A loop histidine of the target, the anti-sigma F factor antagonist from unclassified Eubacteriales, sits where the two chains of this antibody Fv meet. The structures here are computed rather than measured, and so is every effect, which comes from comparing modelled interfaces.

Target: MKLVYKCIGKNMVVKFIGEIDHHQSKTVREEIDSVIYNDNIKNIIFDFSNVDFMDSSGIGMILGRYKKVEDKDGKIFLVNVRGNLDDIFKISGLYSVAQKYNTVSEALEVV

Starting Fv, numbered sequentially along each chain: VH: EVQLVESGGGLVKPGGSLKLSCAASGFTFSSYEMSWVRQTPEKRLEWVAMIRYNGSRKYYPDSVKGRFTISRDNAKNTLYLQMSSLRSEDTAMYYCARILLGGGFDYWGQGTLVTVSA VL: DIQMTQSPASQSASLGESVTITCLASQTVDIYVAWYQQKPGKSPQLLIYADDILKDGVPSRFSGSGSGTKFSFKISSLQAEDFVSYYCQQYSDIPWTFGGGTKLEIK

Backbone model:
Amino acid sequence: MKLVYKCIGKNMVVKFIGEIDHHQSKTVREEIDSVIYNDNIKNIIFDFSNVDFMDSSGIGMILGRYKKVEDKDGKIFLVNVRGNLDDIFKISGLYSVAQKYNTVSEALEVV
Amino acid sequence: EVQLVESGGGLVKPGGSLKLSCAASGFTFSSYEMSWVRQTPEKRLEWVAMIRYNGSRKYYPDSVKGRFTISRDNAKNTLYLQMSSLRSEDTAMYYCARILLGGGFDYWGQGTLVTVSA
Amino acid sequence: DIQMTQSPASQSASLGESVTITCLASQTVDIYVAWYQQKPGKSPQLLIYADDILKDGVPSRFSGSGSGTKFSFKISSLQAEDFVSYYCQQYSDIPWTFGGGTKLEIK
């Protein structure tokens, strides 16, 4: 699994290449948290264009980042969410704390 | 209504083998990670095994790695735990548990007792 | 491996009082702590996950707080059914580990 990101102002766009699993989730969380602190990130846009499924470690990672940015009125956006992953996000209740959009550009328009 | 029903526990001698089953109903079994958790006679809770929704990855603590195998049959809505090389310290109530996608075990079965004794 | 040190091991209290149970993690576990209730002869039941999120249907007298390494679980206005056992659990790192438990007894 590889994490690729870009900062646009106070917005972090995060893309995953490969799978997040229970062994790798800590490293992913630490990398994102370092960027949030160092670049004073308010909003995170997670791009799932290369992700077909996610287990509880990945869902937990997103939920934890929501809590981290919530303190400064930040938002979590979930973009490029495809079929099966959309079902997982619905079942997990993740859409109650994060906003779904089709593309990164659409999410950036509302930040 | 989510239900998890374990079976297959019993009395076994050290070095023996036993296969536990867990019948799931009331939810889409193939969408959830599943786990076995045990409770010792001293009431300590210990995570034993976890399996991804499609079986592609399995996770174990060192205490059971190489001796226990978790598996699932999504067509039968059934979770399994194959135990071998059993030791007295494996004596416990074994619970089947569903993993909540935000974390934690949100539903547990009633448990099945495994006793390992000479 | 992350050890979860739960205290106290037992506590007495009266109906209507409040109690606090603490879990200390040997390393940071972020927010990934769950709390379980276990009635005698029954399996554990999830009350709280992700540090402070109540599972649907759990009474609001239960609450969680903390982050990093120190986590607290509080029961306000104790009811008769609350005098049972409670466990914390971290799910930050494999292997997932539980606290040693707290038995709550009526005075």

That histidine is target His22, surrounded by heavy-chain Glu33, Met50 and Tyr59 and light-chain Ile94 and Trp96. The heavy chain also covers the target's acidic Glu19, Asp21 and Asp55 and a nonpolar patch around Ile59 and Ile91. The light chain faces the target's basic helical residues Lys26, Arg29, Arg65 and Lys67. Each mutant is compared with the parent sequence, the best design up to that point.

Light-chain p.Asp51Glu, in CDR-L2, leaves predicted binding essentially unchanged. The aspartate has no stable partner, whereas the longer glutamate reaches target Lys67. That lysine already pairs with light-chain Asp52, so a second salt bridge may add little. The mutation is not kept.

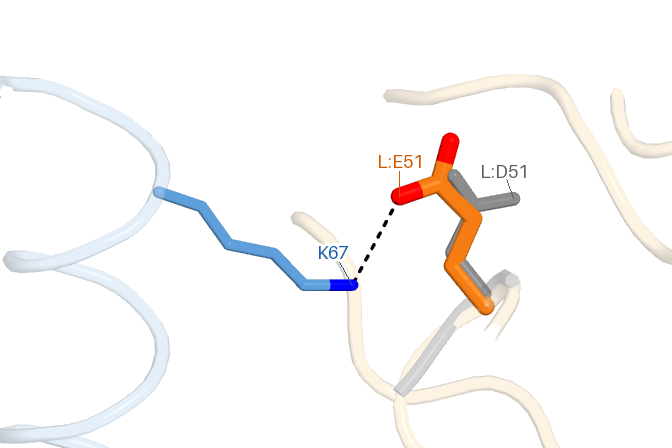
Light-chain p.Asp51Glu beside target Lys67, with the old side chain gray, the new one orange and target residues blue. These views use one predicted model apiece and draw its polar contacts as dashes; the text goes by what most predictions agree on, which may be fewer bonds.

Heavy-chain p.Gly102Asp with light-chain p.Asp30Ser is predicted to destabilize the complex severely. In the parent sequence, the CDR-H3 glycine grazes target Ile59 and Leu63, and the CDR-L1 aspartate pairs with target Arg29 and Arg65. A charge beside nonpolar residues or the removal of salt bridges could be responsible, but the mutant cannot be placed reliably.

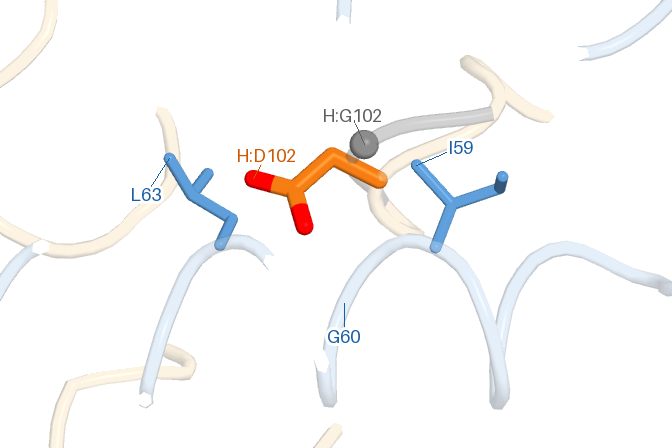
Heavy-chain p.Gly102Asp with target Ile59, Gly60 and Leu63.

With heavy-chain p.Glu33Thr and light-chain p.Ile31Asp, predicted binding is far weaker. The CDR-H1 glutamate normally hydrogen-bonds to target His22 and Ser56, while the CDR-L1 isoleucine rests against target Gly64 and Lys67. Threonine has less reach and aspartate less nonpolar surface, though no dependable binding mode emerges to show which matters.

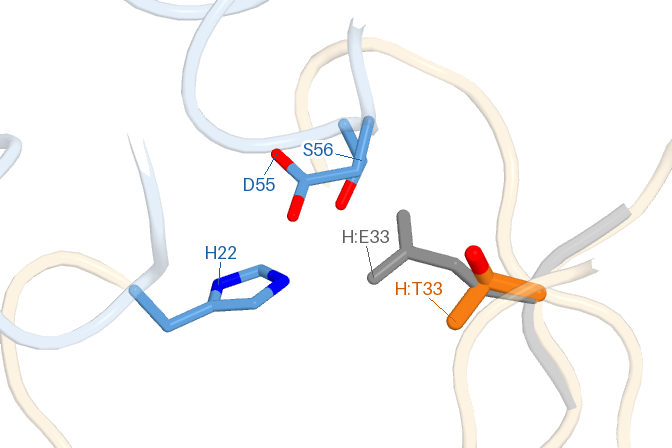
Heavy-chain p.Glu33Thr, laid onto the parent's pose, with target His22, Asp55 and Ser56.

Heavy-chain p.Leu100Ala and p.Leu101Trp, in CDR-H3, are together predicted to improve binding. Position 100 only brushes target Ser56 either way. At 101, leucine covers target Ile59, Ile91 and Ser92, and tryptophan extends this to Met54, Asp55, Ser56 and Ile88. Heavy-chain Arg52 also switches from target Asp55 to Asp21. The broad indole plausibly fits this surface better, although neither mutation is tested alone. Both enter the parent sequence.

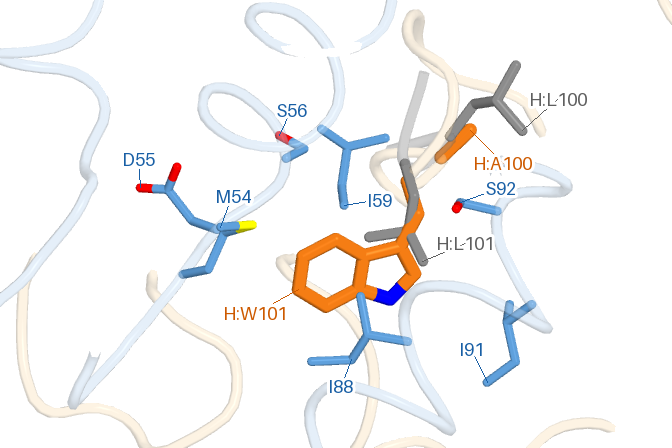
Heavy-chain p.Leu101Trp and p.Leu100Ala with target Met54, Asp55, Ser56, Ile59, Ile88, Ile91 and Ser92.

Pairing heavy-chain p.Glu33Thr with light-chain p.Asp93Glu is predicted to impair binding. In CDR-L3, either acid forms a salt bridge to target Lys26. The threonine, however, gives up the hydrogen bonds to target His22 and Ser56, and heavy-chain Trp101 loses its contact with that serine. These losses seem the likelier cause, but the two mutations are not separated.

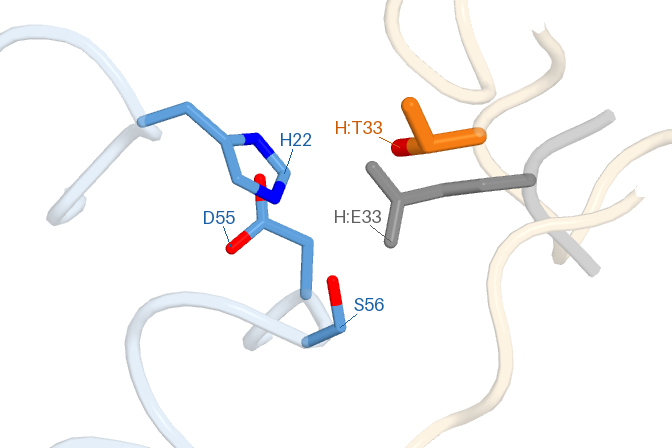
Heavy-chain p.Glu33Thr near target His22, Asp55 and Ser56.

Light-chain p.Asp51Glu, now in the tryptophan-bearing parent sequence, makes no appreciable difference to predicted binding. An unpaired aspartate again becomes a glutamate bridged to target Lys67, a reminder that a new contact need not bring a net gain. The parent sequence stands.

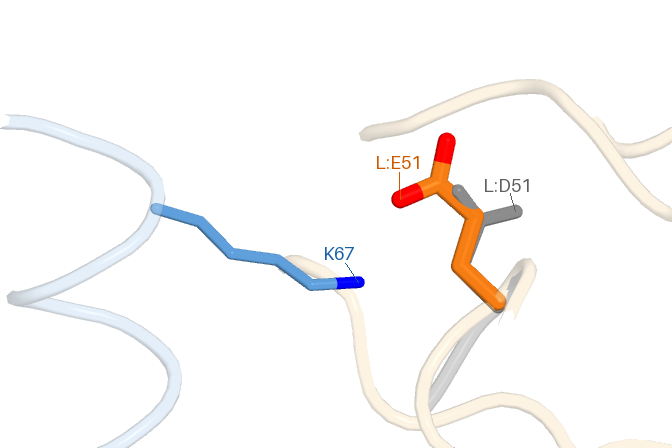
Light-chain p.Asp51Glu and target Lys67.

Predicted binding is weaker with heavy-chain p.Trp101Pro. Of the whole target surface under the indole, proline retains only Ser92. Its small ring presumably cannot span the gap from target Met54 to Ile91, and it may also constrain CDR-H3.

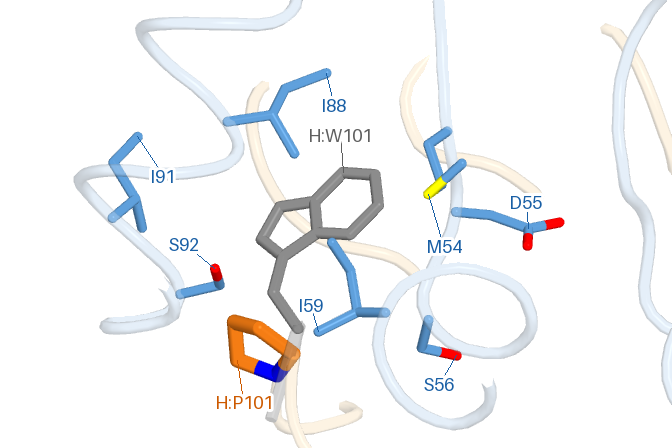
Heavy-chain p.Trp101Pro against the target patch that includes Met54, Ile59, Ile88, Ile91 and Ser92.

Heavy-chain p.Gly102Ser is predicted to stabilize the complex, and it is carried forward. The glycine has no persistent contact in this parent sequence, and serine merely skims target Ser92, so contacts hardly explain the gain. One possibility is that replacing glycine steadies the loop beside heavy-chain Trp101.

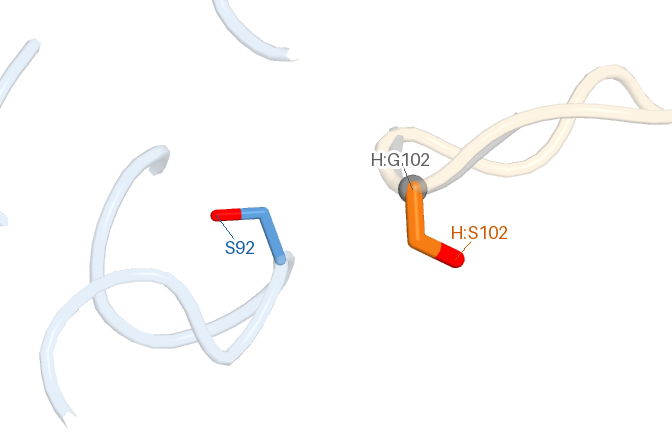
Heavy-chain p.Gly102Ser beside target Ser92.

For the mutant combining heavy-chain p.Tyr53Lys and p.Ile99Asp, predicted binding is much weaker. In CDR-H2, lysine still lies against target Phe53, but without an aromatic ring. In CDR-H3, aspartate loses the isoleucine's faint contact with target Ser56. Heavy-chain Arg52 also swings from target Asp21 back to Asp55. Either new charge could be poorly accommodated.

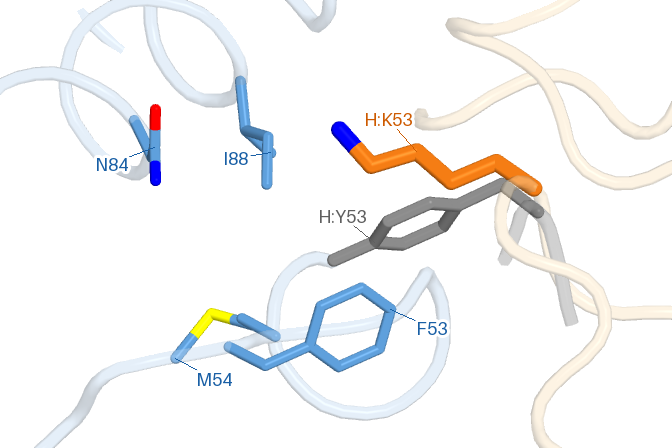
Heavy-chain p.Tyr53Lys with target Phe53, Met54, Asn84 and Ile88.

On its own, heavy-chain p.Tyr53Leu is predicted to impair binding. Leucine keeps the contact with target Phe53, while heavy-chain Arg52 loses its salt bridge to target Asp21. Hydrophobicity alone seems insufficient here: a flat ring may suit the phenylalanine better and help position the neighbouring arginine.

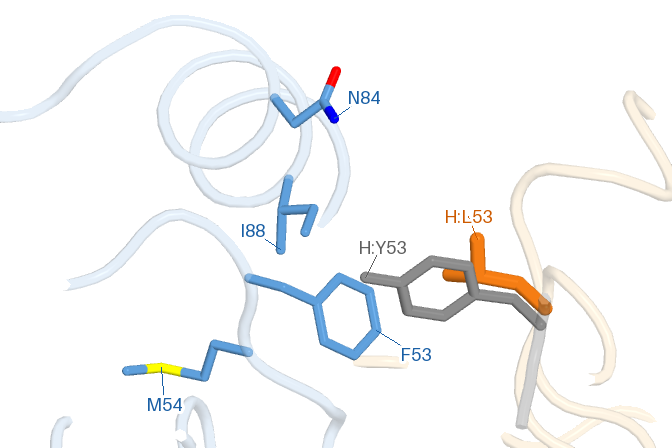
Heavy-chain p.Tyr53Leu with target Phe53, Met54, Asn84 and Ile88.

With light-chain p.Tyr32Phe and p.Asp51Glu, predicted binding is stronger, and both join the parent sequence. In CDR-L1, phenylalanine preserves the packing against target Arg29 and Gly60 but drops the hydrogen bond to the Gly60 backbone. The glutamate reaches target Lys67, and heavy-chain Tyr53 gains a hydrogen bond to the backbone of target Met54. Because the glutamate alone was neutral earlier, the gain probably involves the phenylalanine, by itself or in combination.

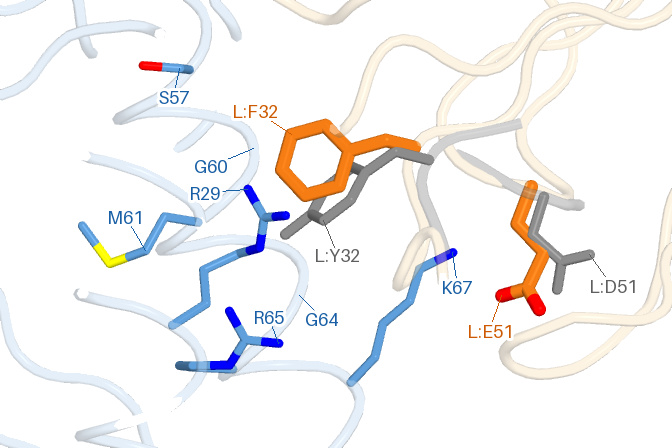
Light-chain p.Tyr32Phe and p.Asp51Glu with target residues including Arg29, Gly60 and Lys67.

Heavy-chain p.Trp101Lys is predicted to destabilize the complex greatly. Lysine still reaches target Ile91 and Ser92 but abandons Met54, Asp55, Ser56 and Ile88, and several CDR-H2 contacts disappear too. A narrow, charged side chain appears a poor substitute for a broad ring on this partly nonpolar surface.

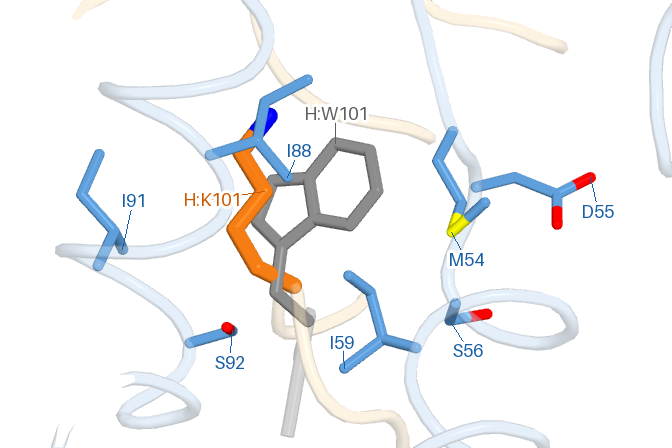
Heavy-chain p.Trp101Lys with target residues including Met54, Asp55, Ile88, Ile91 and Ser92.

Combining heavy-chain p.Tyr53Glu with light-chain p.Asp52Leu makes predicted binding far weaker. The glutamate scarcely meets target Phe53 and loses the hydrogen bond to Met54. The CDR-L2 leucine cannot form the salt bridge to target Lys67, which also loses its bond to the backbone of light-chain Ala50. Both chains give up contacts, so the cost cannot be assigned to one.

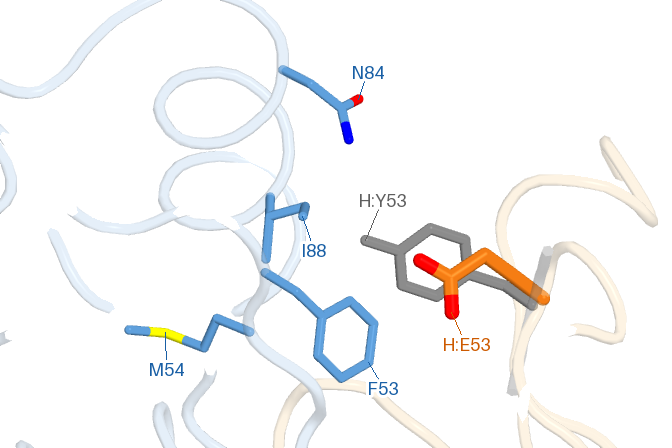
Heavy-chain p.Tyr53Glu with target Phe53, Met54, Asn84 and Ile88.

Heavy-chain p.Glu33Arg is predicted to impair binding severely. The glutamate lies near the like charge of target Asp55, so reversal might look attractive, but it also hydrogen-bonds to target His22 and Ser56. The bulkier arginine probably cannot reproduce those bonds, although the modelled complex is too uncertain to show this.

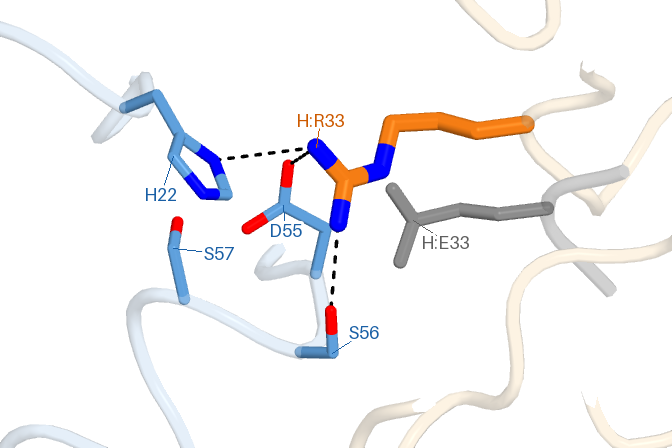
Heavy-chain p.Glu33Arg with target His22, Asp55, Ser56 and Ser57.

With heavy-chain p.Tyr32Lys, in CDR-H1, predicted binding is much weaker. Tyrosine only grazes target Ile91 and lysine finds no lasting partner, too small a difference to explain the result. The effect may be indirect, since heavy-chain Arg52 lets go of target Asp21 and Phe53, and heavy-chain Tyr53 of target Met54.

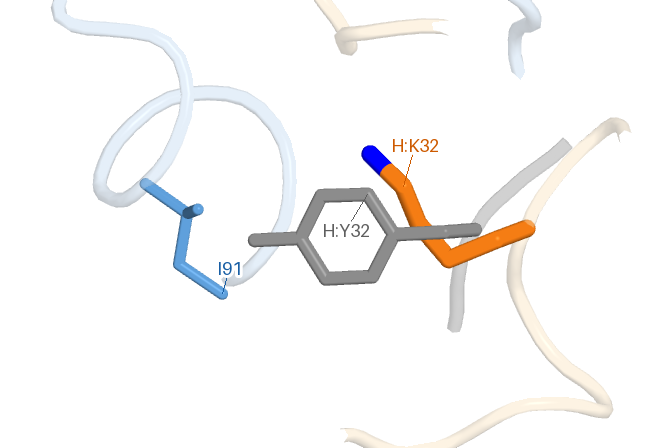
Heavy-chain p.Tyr32Lys near target Ile91.

Heavy-chain p.Arg52Lys together with light-chain p.Ile31His is predicted to destabilize the complex markedly. Lysine keeps target Glu19 and Phe53 but trades Asp21 for Asp55. Histidine holds target Lys67 while losing the isoleucine's contacts with Leu63 and Gly64. Either the altered salt bridges or a poorer fit against the helix could contribute.

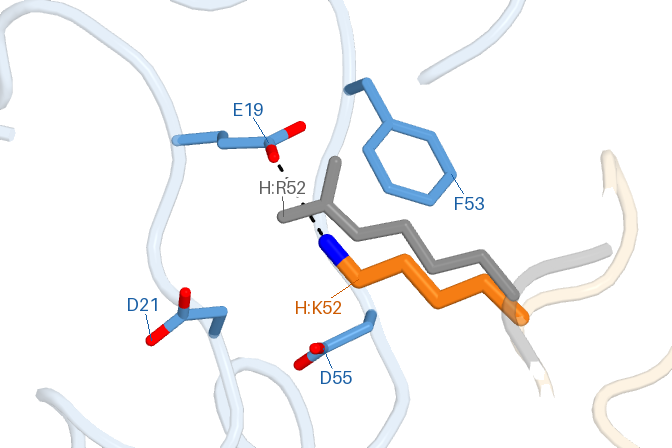
Heavy-chain p.Arg52Lys with target Glu19, Asp21, Phe53 and Asp55.

The best design carries heavy-chain p.Leu100Ala, p.Leu101Trp and p.Gly102Ser with light-chain p.Tyr32Phe and p.Asp51Glu. Its interface is modelled with confidence, and its predicted binding is far stronger than that of the starting Fv.

Its sequence: VH: EVQLVESGGGLVKPGGSLKLSCAASGFTFSSYEMSWVRQTPEKRLEWVAMIRYNGSRKYYPDSVKGRFTISRDNAKNTLYLQMSSLRSEDTAMYYCARIAWSGGFDYWGQGTLVTVSA VL: DIQMTQSPASQSASLGESVTITCLASQTVDIFVAWYQQKPGKSPQLLIYAEDILKDGVPSRFSGSGSGTKFSFKISSLQAEDFVSYYCQQYSDIPWTFGGGTKLEIK

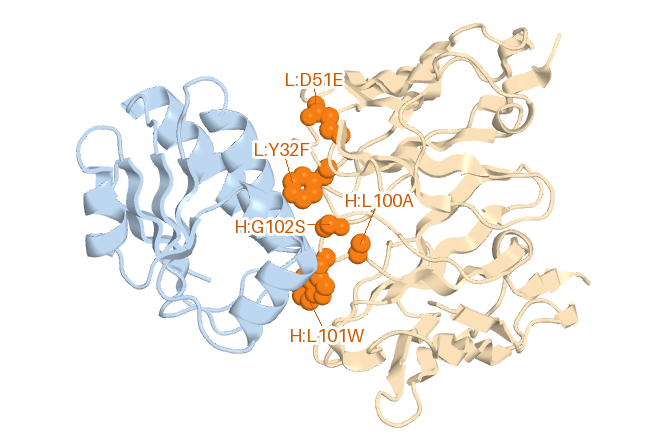
The whole final complex, with the target pale blue, the binder pale orange and side chains that differ from the start as orange spheres.

Against this target, the predictions favor a broad aromatic side chain at heavy-chain 101, spanning target Met54, Ile88 and Ile91, with serine rather than glycine next to it at 102. They favor glutamate at heavy-chain 33 for target His22 and Ser56, and tyrosine at heavy-chain 53 against target Phe53. Tyrosine at heavy-chain 32 is worth keeping despite its slight contact. Arginine at heavy-chain 52, bridging target Glu19 and Asp21, also appears preferred.

On the light chain, where the evidence comes mostly from paired mutations, the predictions favor acids at 30, 52 and 93 facing the target's basic residues, with isoleucine at 31 and phenylalanine at 32 against the helix bearing target Gly60 and Gly64. An extra salt bridge to target Lys67 is expected to add little alone. The changes to avoid are shrinking heavy-chain Trp101, shortening heavy-chain Glu33 or reversing its charge, and replacing the interface's aromatic or aliphatic side chains with charged ones.